# Mutations in a minibinder modeled against a Rhizobium MerR regulator

The target was a MerR family transcriptional regulator from Rhizobium.

Target sequence: MKQSPSPEVAVMEALRRERLLALAGCDDVRLSNLERLQIIGPGHAGYAASDVSQLRLILALQDAGIGLDVLAEV

Starting binder sequence: NKAKELVKIAFEINKGFDQIDQEAFKQDDPEEYVEEQAEDIKDEAEDIFEDLADELDDGDSDKLKKLYKILKEVPKWFVEVFKEILEDLNEDD

This is the structural model for those sequences.
């Protein structure tokens, strides 16, 4: 049995990293740092709307004074 | 630590959007489905915050207000981004 990609899943994971950064208002350095700290997951076959929402959430939490150490524990 | 608890709740809310993302493309009107689900999640988040606010009565009030605003914004962000991705997919042709 070969593994066939689901068309719906492929469509939902259509975002490239550049598009994710633009939609979230984040630069590549900041995203790379969050990924290195494991605050954002490592799966990068593609990005979805929920990934942008997650990145915006993290940025907003940092702006509200939530430290990276707390974010890393979540 | 109440701020950490709110952060965990915010991530749980955002994780729920993974399911909504996948389910939306099974619907007749994906945009309408996402808007309805996001409103339900926003209402649930407001209930959670109100419960936590009843337990809070000290100097963390301003920080909690910011976190509550963030909780309410997450469903809105998801809807905005979902709509943009949907538009991009429709323009691939």
């Amino acid at each position: 049995m070969k593994q066939s990609p689901s068309p719906e899943v492929a469509v939902m994971e259509a975002l490239r990293r550049e598009r994710l950064l633009a939609l979230a208002g984040c630069d590549d350095v900041r995203l790379s740092n969050l990924e290195r700290l494991q605050i954002i997951g490592p799966g990068h076959a593609g990005y979805a709307a929920s990934d942008v929402s997650q990145l915006r959430l993290i940025l907003a939490l940092q702006d509200a004074g939530i430290g990276l150490d707390v974010l890393a524990e979540v | 630590n109440k701020a950490k608890e709110l952060v965990k709740i915010a991530f749980e809310i955002n994780k729920g959007f993974d399911q909504i993302d996948q389910e939306a493309f099974k619907q007749d009107d994906p945009e309408e489905y996402v808007e309805e689900q996001a409103e339900d999640i926003k209402d649930e988040a407001e209930d959670i915050f109100e419960d936590l606010a009843d337990e809070l009565d000290d100097g963390d009030s301003d920080k909690l207000k910011k976190l509550y605003k963030i909780l309410k914004e997450v469903p809105k962000w998801f809807v905005e981004v979902f709509k943009e991705i949907l538009e991009d997919l429709n323009e691939d042709d």

All structures were modeled, and every effect on binding is a prediction rather than a measurement.

Round 1. V81I/F82W/I85F altered binder helix 3, where V81 touched target A49 and V52, F82 grazed A49, and I85 lay against L15 and A49. The set was computed to be neutral, so the starting design remained the parent. I81 added target S53 and R56, and F85 added A48 and V52, but the extra bulk brought no evident benefit.

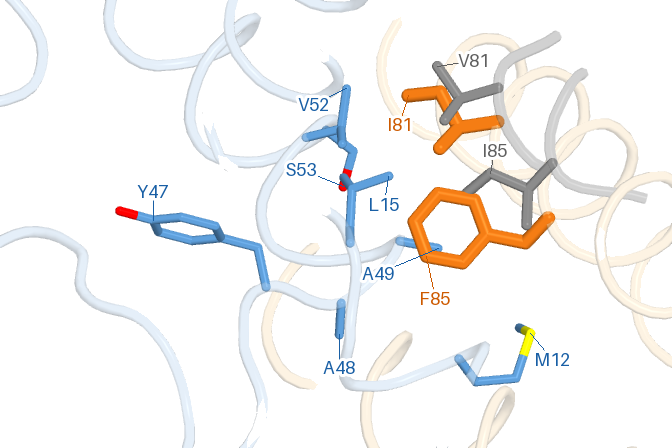
Binder I85F and V81I near target L15, A48, A49, V52 and S53, with old side chains gray, new ones orange and target residues blue. The close-ups each come from a single predicted structure, whose polar contacts are dashed; the discussion ignores those that don't recur across predictions.

Round 2. A10T/V81M replaced a helix 1 alanine touching target L57 and the valine beside A49 and V52. This pair was computed to be unfavorable and was dropped. No reliable pose emerged, leaving crowding at either site a possible but unconfirmed cause.

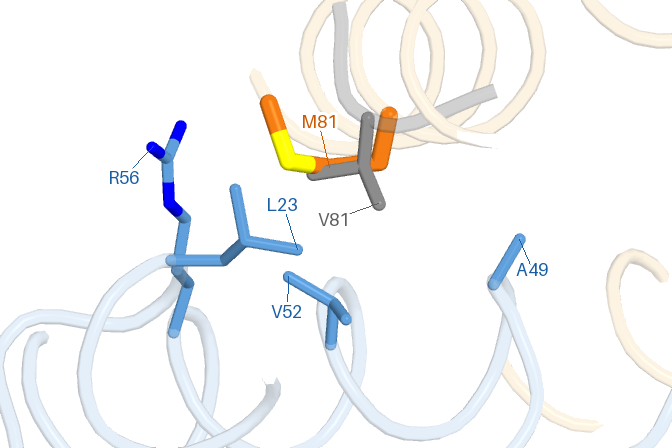
Binder V81M with target L23, A49, V52 and R56.

Round 3. F78L removed a helix 3 ring that rested on target A49, S50 and S53. The computed effect was neutral, and the parent stood. L78 had no consistent target contact, and binder F11 lost target L71, suggesting that these contacts contributed little.

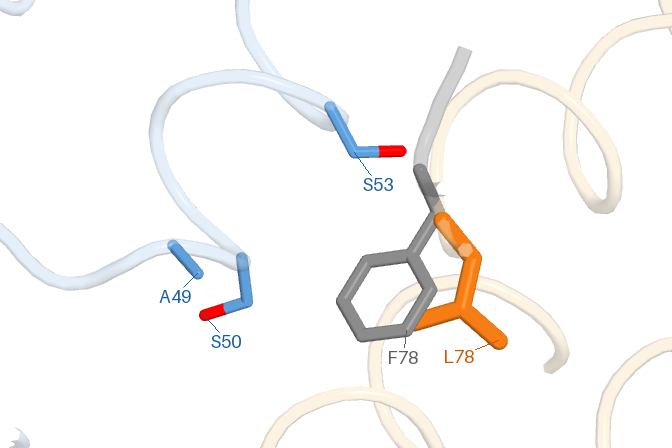
Binder F78L with target A49, S50 and S53.

Round 4. V81A shortened the side chain facing target A49 and V52. It was computed to be favorable and gave a new parent. A81 kept both contacts, and although binder I85 lost target L15, D21 gained a hydrogen bond to the S50 backbone, W77 reached S53 and F82 settled on A49. The small residue may have let the helices sit closer.

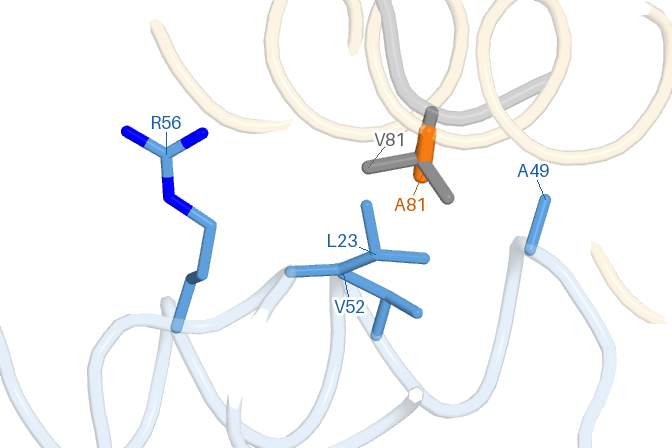
Binder V81A with target L23, A49, V52 and R56.

Round 5. F17Q/D88R changed a helix 1 residue that brushed target S50 and a helix 3 aspartate salt-bridged to R19. Computed to be unfavorable, the pair was discarded. R88 gave up the bridge and lay on target L15, near the positive R16. Q17 hydrogen-bonded to target S53, while binder N14 lost its bonds to S50 and S53. Either the charge reversal or the disrupted bonding could have been responsible.

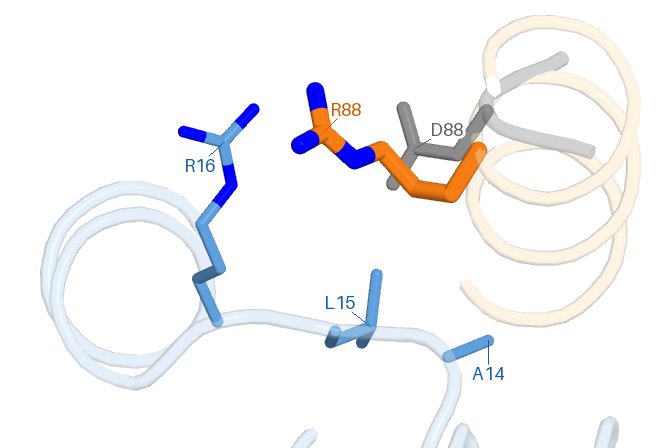
Binder D88R with target A14, L15 and R16, the old binder overlaid on the new pose.

Round 6. W77Y exchanged the helix 3 tryptophan that covered target S53, R56, L57 and A60. The mutation was computed to be unfavorable and was not kept. Y77 touched only R56, and binder F11 lost target L61 and L71. The smaller, more polar ring probably could not span this largely nonpolar patch.

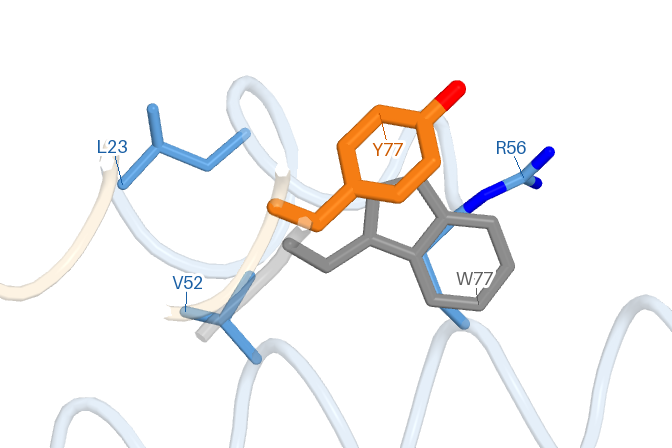
Binder W77Y with target L23, V52 and R56, the old binder overlaid on the new pose.

Round 7. K72Y/V74Q involved two helix 3 residues: K72 had no regular target contact, and V74 touched target L57. Their effect was computed to be neutral, and neither was retained. Y72 stayed out of the interface, while Q74 still met L57, perhaps through the nonpolar stem of its side chain.

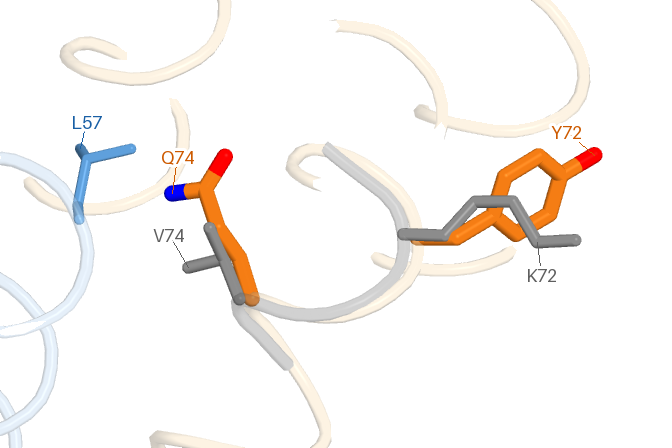
Binder V74Q and K72Y with target L57.

Round 8. D18N removed the charge from a helix 1 residue that hydrogen-bonded to target S50 and sat near the negative D51. The computed outcome was neutral, leaving the parent in place. N18 kept the bond without the like-charge pairing, so that repulsion seemed a minor cost.

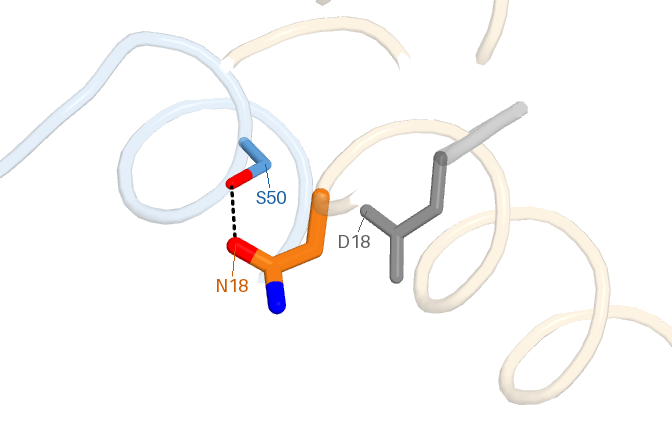
Binder D18N with target S50.

Round 9. D21S/F82P replaced a helix 1 aspartate, bonded to the target A49 and S50 backbone and the S50 side chain, and a phenylalanine resting on A49. The pair was computed to be strongly unfavorable and was rejected. The binder could not be placed with confidence. Serine may have been too short for those bonds, and proline may have distorted helix 3.

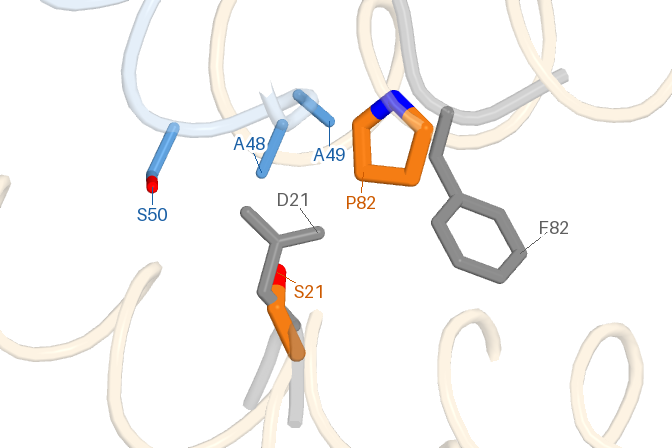
Binder D21S and F82P with target A48, A49 and S50, the variant overlaid on the earlier pose.

Round 10. K63E reversed a helix 3 charge that only skimmed target A64, G65 and I66. It was computed to be neutral and was not adopted. E63 still brushed I66, consistent with a peripheral position that had no charged partner.

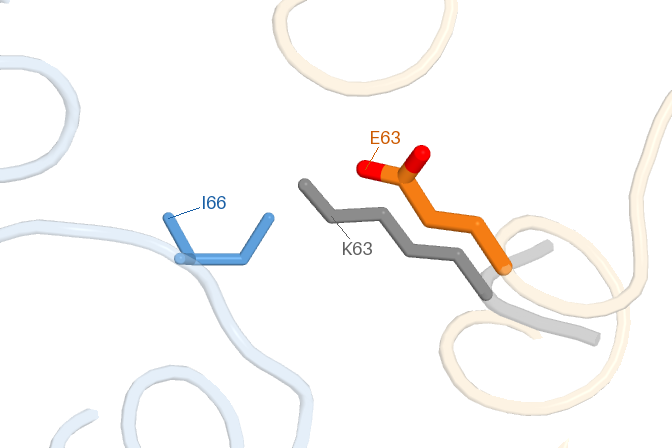
Binder K63E with target I66, the old binder overlaid on the new pose.

Round 11. N14T/I70W/I85L altered residues in both contacting helices. N14 hydrogen-bonded to target S50, S53 and Q54, I70 touched A60 and L61, and I85 touched A48 and A49. The combination was computed to be strongly unfavorable, and the parent stayed. Without a dependable pose, lost bonds at position 14 and crowding at 70 were only candidate explanations.

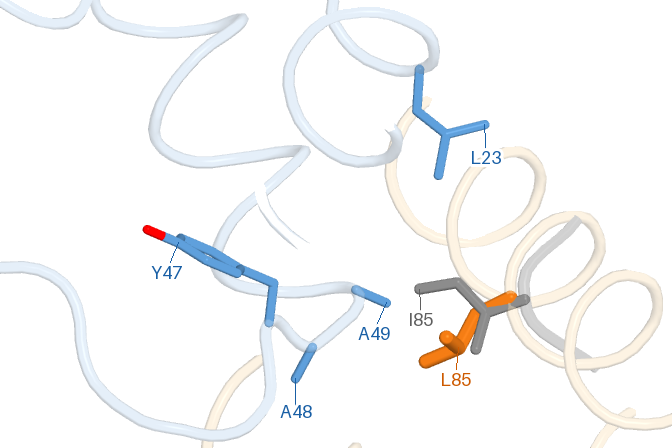
Binder I85L with target L23, Y47, A48 and A49, the variant overlaid on the earlier pose.

Round 12. D18N/D21E changed two helix 1 aspartates, both hydrogen-bonded to target S50, with D21 also bonded to the A49 backbone. This pair was computed to be favorable and was carried forward. Both residues kept their bonds, and E21 extended to target M12. Nearby, binder Q22 gained target M12 and F25 gained V11. Because D18N alone had been neutral, the longer glutamate probably supplied the benefit.

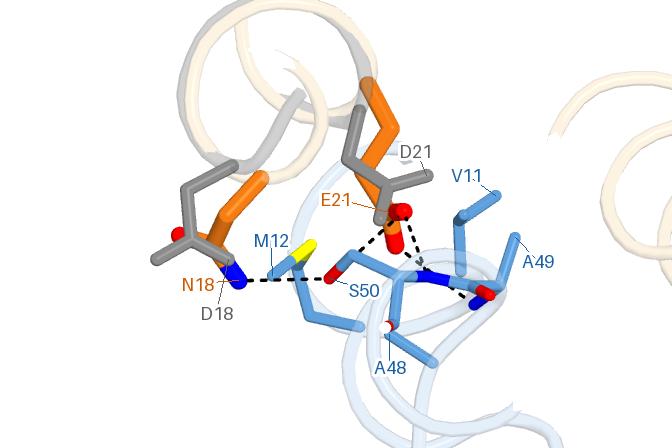
Binder D21E and D18N with target V11, M12, A48, A49 and S50, the old binder overlaid on the new pose.

Round 13. N14Q/F25Y/I85V came next. N14 was bonded to target S53 and Q54, F25 in helix 1 touched V11, and I85 touched V11, L15, A48 and A49. The computed effect was favorable, and this variant became the parent. Q14 bonded to S53 and the Q54 backbone and reached L57, Y25 stayed on V11, and V85 kept L15 and A49. Glutamine's reach may have helped, but no mutation was tested alone.

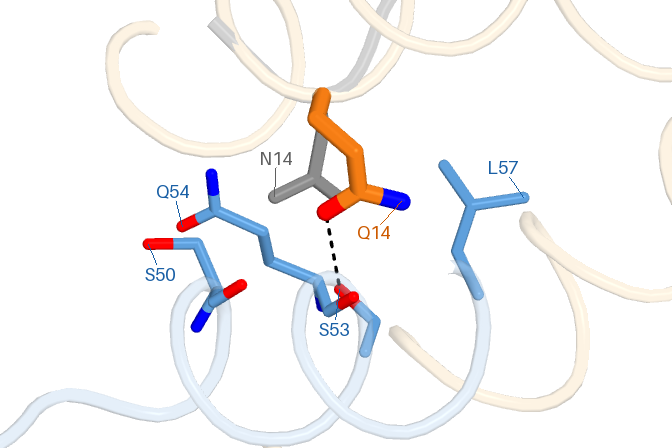
Binder N14Q with target S50, S53, Q54 and L57.

Round 14. V7I enlarged a helix 1 residue nestled against target L61, I66 and V74. It was computed to be neutral and was left out. I7 touched the same residues, suggesting that valine already filled the site adequately.

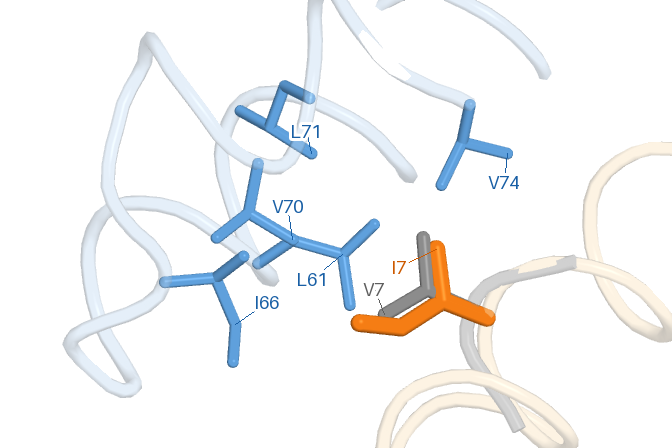
Binder V7I with target L61, I66, V70, L71 and V74.

Round 15. E21T/W77S shortened the glutamate that touched target M12 and A48 and bonded to A49 and S50, along with the tryptophan over R56, L57 and A60. These mutations were computed to be strongly unfavorable and were discarded. T21 merely grazed S50, S77 only skimmed S53 and R56, and binder E80 lost its salt bridge to target R56. Both side chains were apparently too short, though their effects could not be separated.

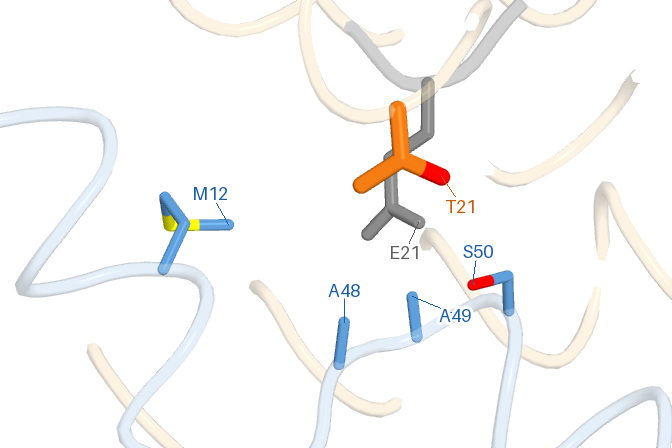
Binder E21T with target M12, A48, A49 and S50.

Round 16. V74M lengthened the binder residue touching target L57. Computed to be favorable, it was kept in the next parent. M74 also touched only L57, so the contacts did not explain the gain. A flexible, nonpolar chain may have fitted that leucine better than valine or glutamine did.

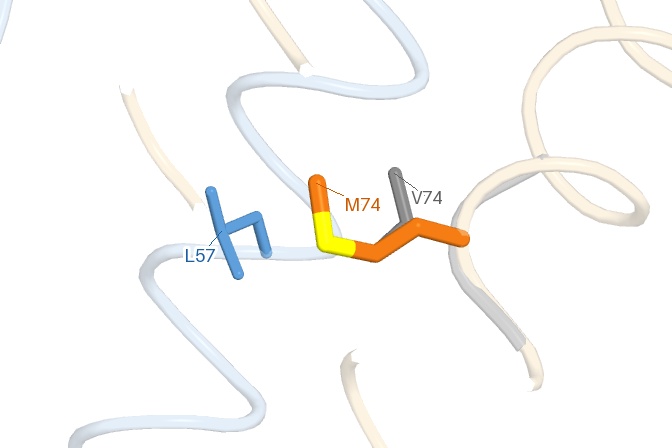
Binder V74M with target L57.

Round 17. A10L/V85R replaced the alanine against target L57 and the valine against L15 and A49. The result was computed to be strongly unfavorable, and the parent was retained. L10 still met L57, but R85 left its nonpolar partners for target Y47. Binder E21 and Q22 lost target M12, and Y25 lost V11. A long, charged residue at 85 may have opened this end of the interface, although crowding by L10 was also possible.

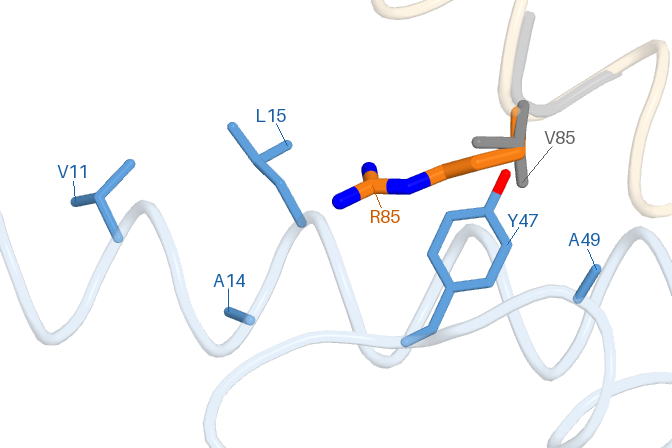
Binder V85R with target V11, A14, L15, Y47 and A49.

Round 18. V7Y/M74Y/W77V changed V7, which touched target L61 and I66, M74 on L57, and W77 over R56, L57 and A60. The set was computed to be strongly unfavorable and was dropped. Y7 added target V70, L71 and V74, and Y74 added S53 and Q54, but V77 touched only S53 and R56. Binder F11 lost target L57, I58 and L61. The tyrosines may have displaced F11 while valine left the tryptophan's patch exposed.

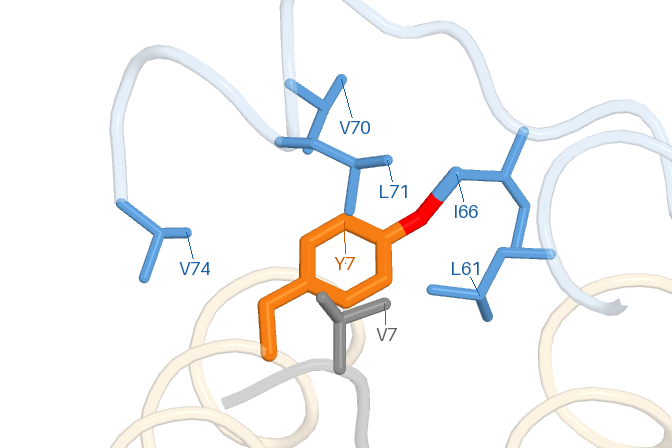
Binder V7Y with target L61, I66, V70, L71 and V74.

The best design came from round 16 and carried N14Q/D18N/D21E/F25Y/V74M/V81A/I85V. Its predicted binding was far more favorable than that of the starting design, and its interface was modeled with confidence.

Final binder sequence: NKAKELVKIAFEIQKGFNQIEQEAYKQDDPEEYVEEQAEDIKDEAEDIFEDLADELDDGDSDKLKKLYKILKEMPKWFVEAFKEVLEDLNEDD

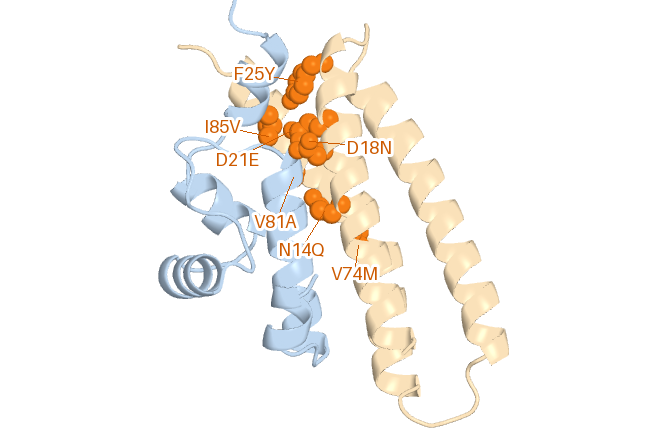
The final complex, with the target pale blue, the binder pale orange and side chains that differ from the start as orange spheres.

Overall, the predictions favored a binder whose helices 1 and 3 covered the nonpolar target surface from L57 to V74. This used a modest aliphatic residue at binder position 7, A10, F11, I70, a flexible methionine at 74 and the broad ring of W77. Around target A49 to Q54, the models favored hydrogen-bonding side chains with enough reach, namely Q14 and E21, with asparagine or aspartate at 18. Alanine at binder position 81 and an uncharged, nonpolar residue such as valine at 85 suited the surface around target A49, while Y25 covered target V11. Acidic binder residues E80, E84 and D88 complemented target R56 and R19.

The predictions argued most directly against replacing W77 with a smaller residue. On the weaker evidence of combined mutations, they also disfavored short side chains at 21, larger ones at 10, arginine at 85 or 88, proline within helix 3, and bulky rings crowding binder F11.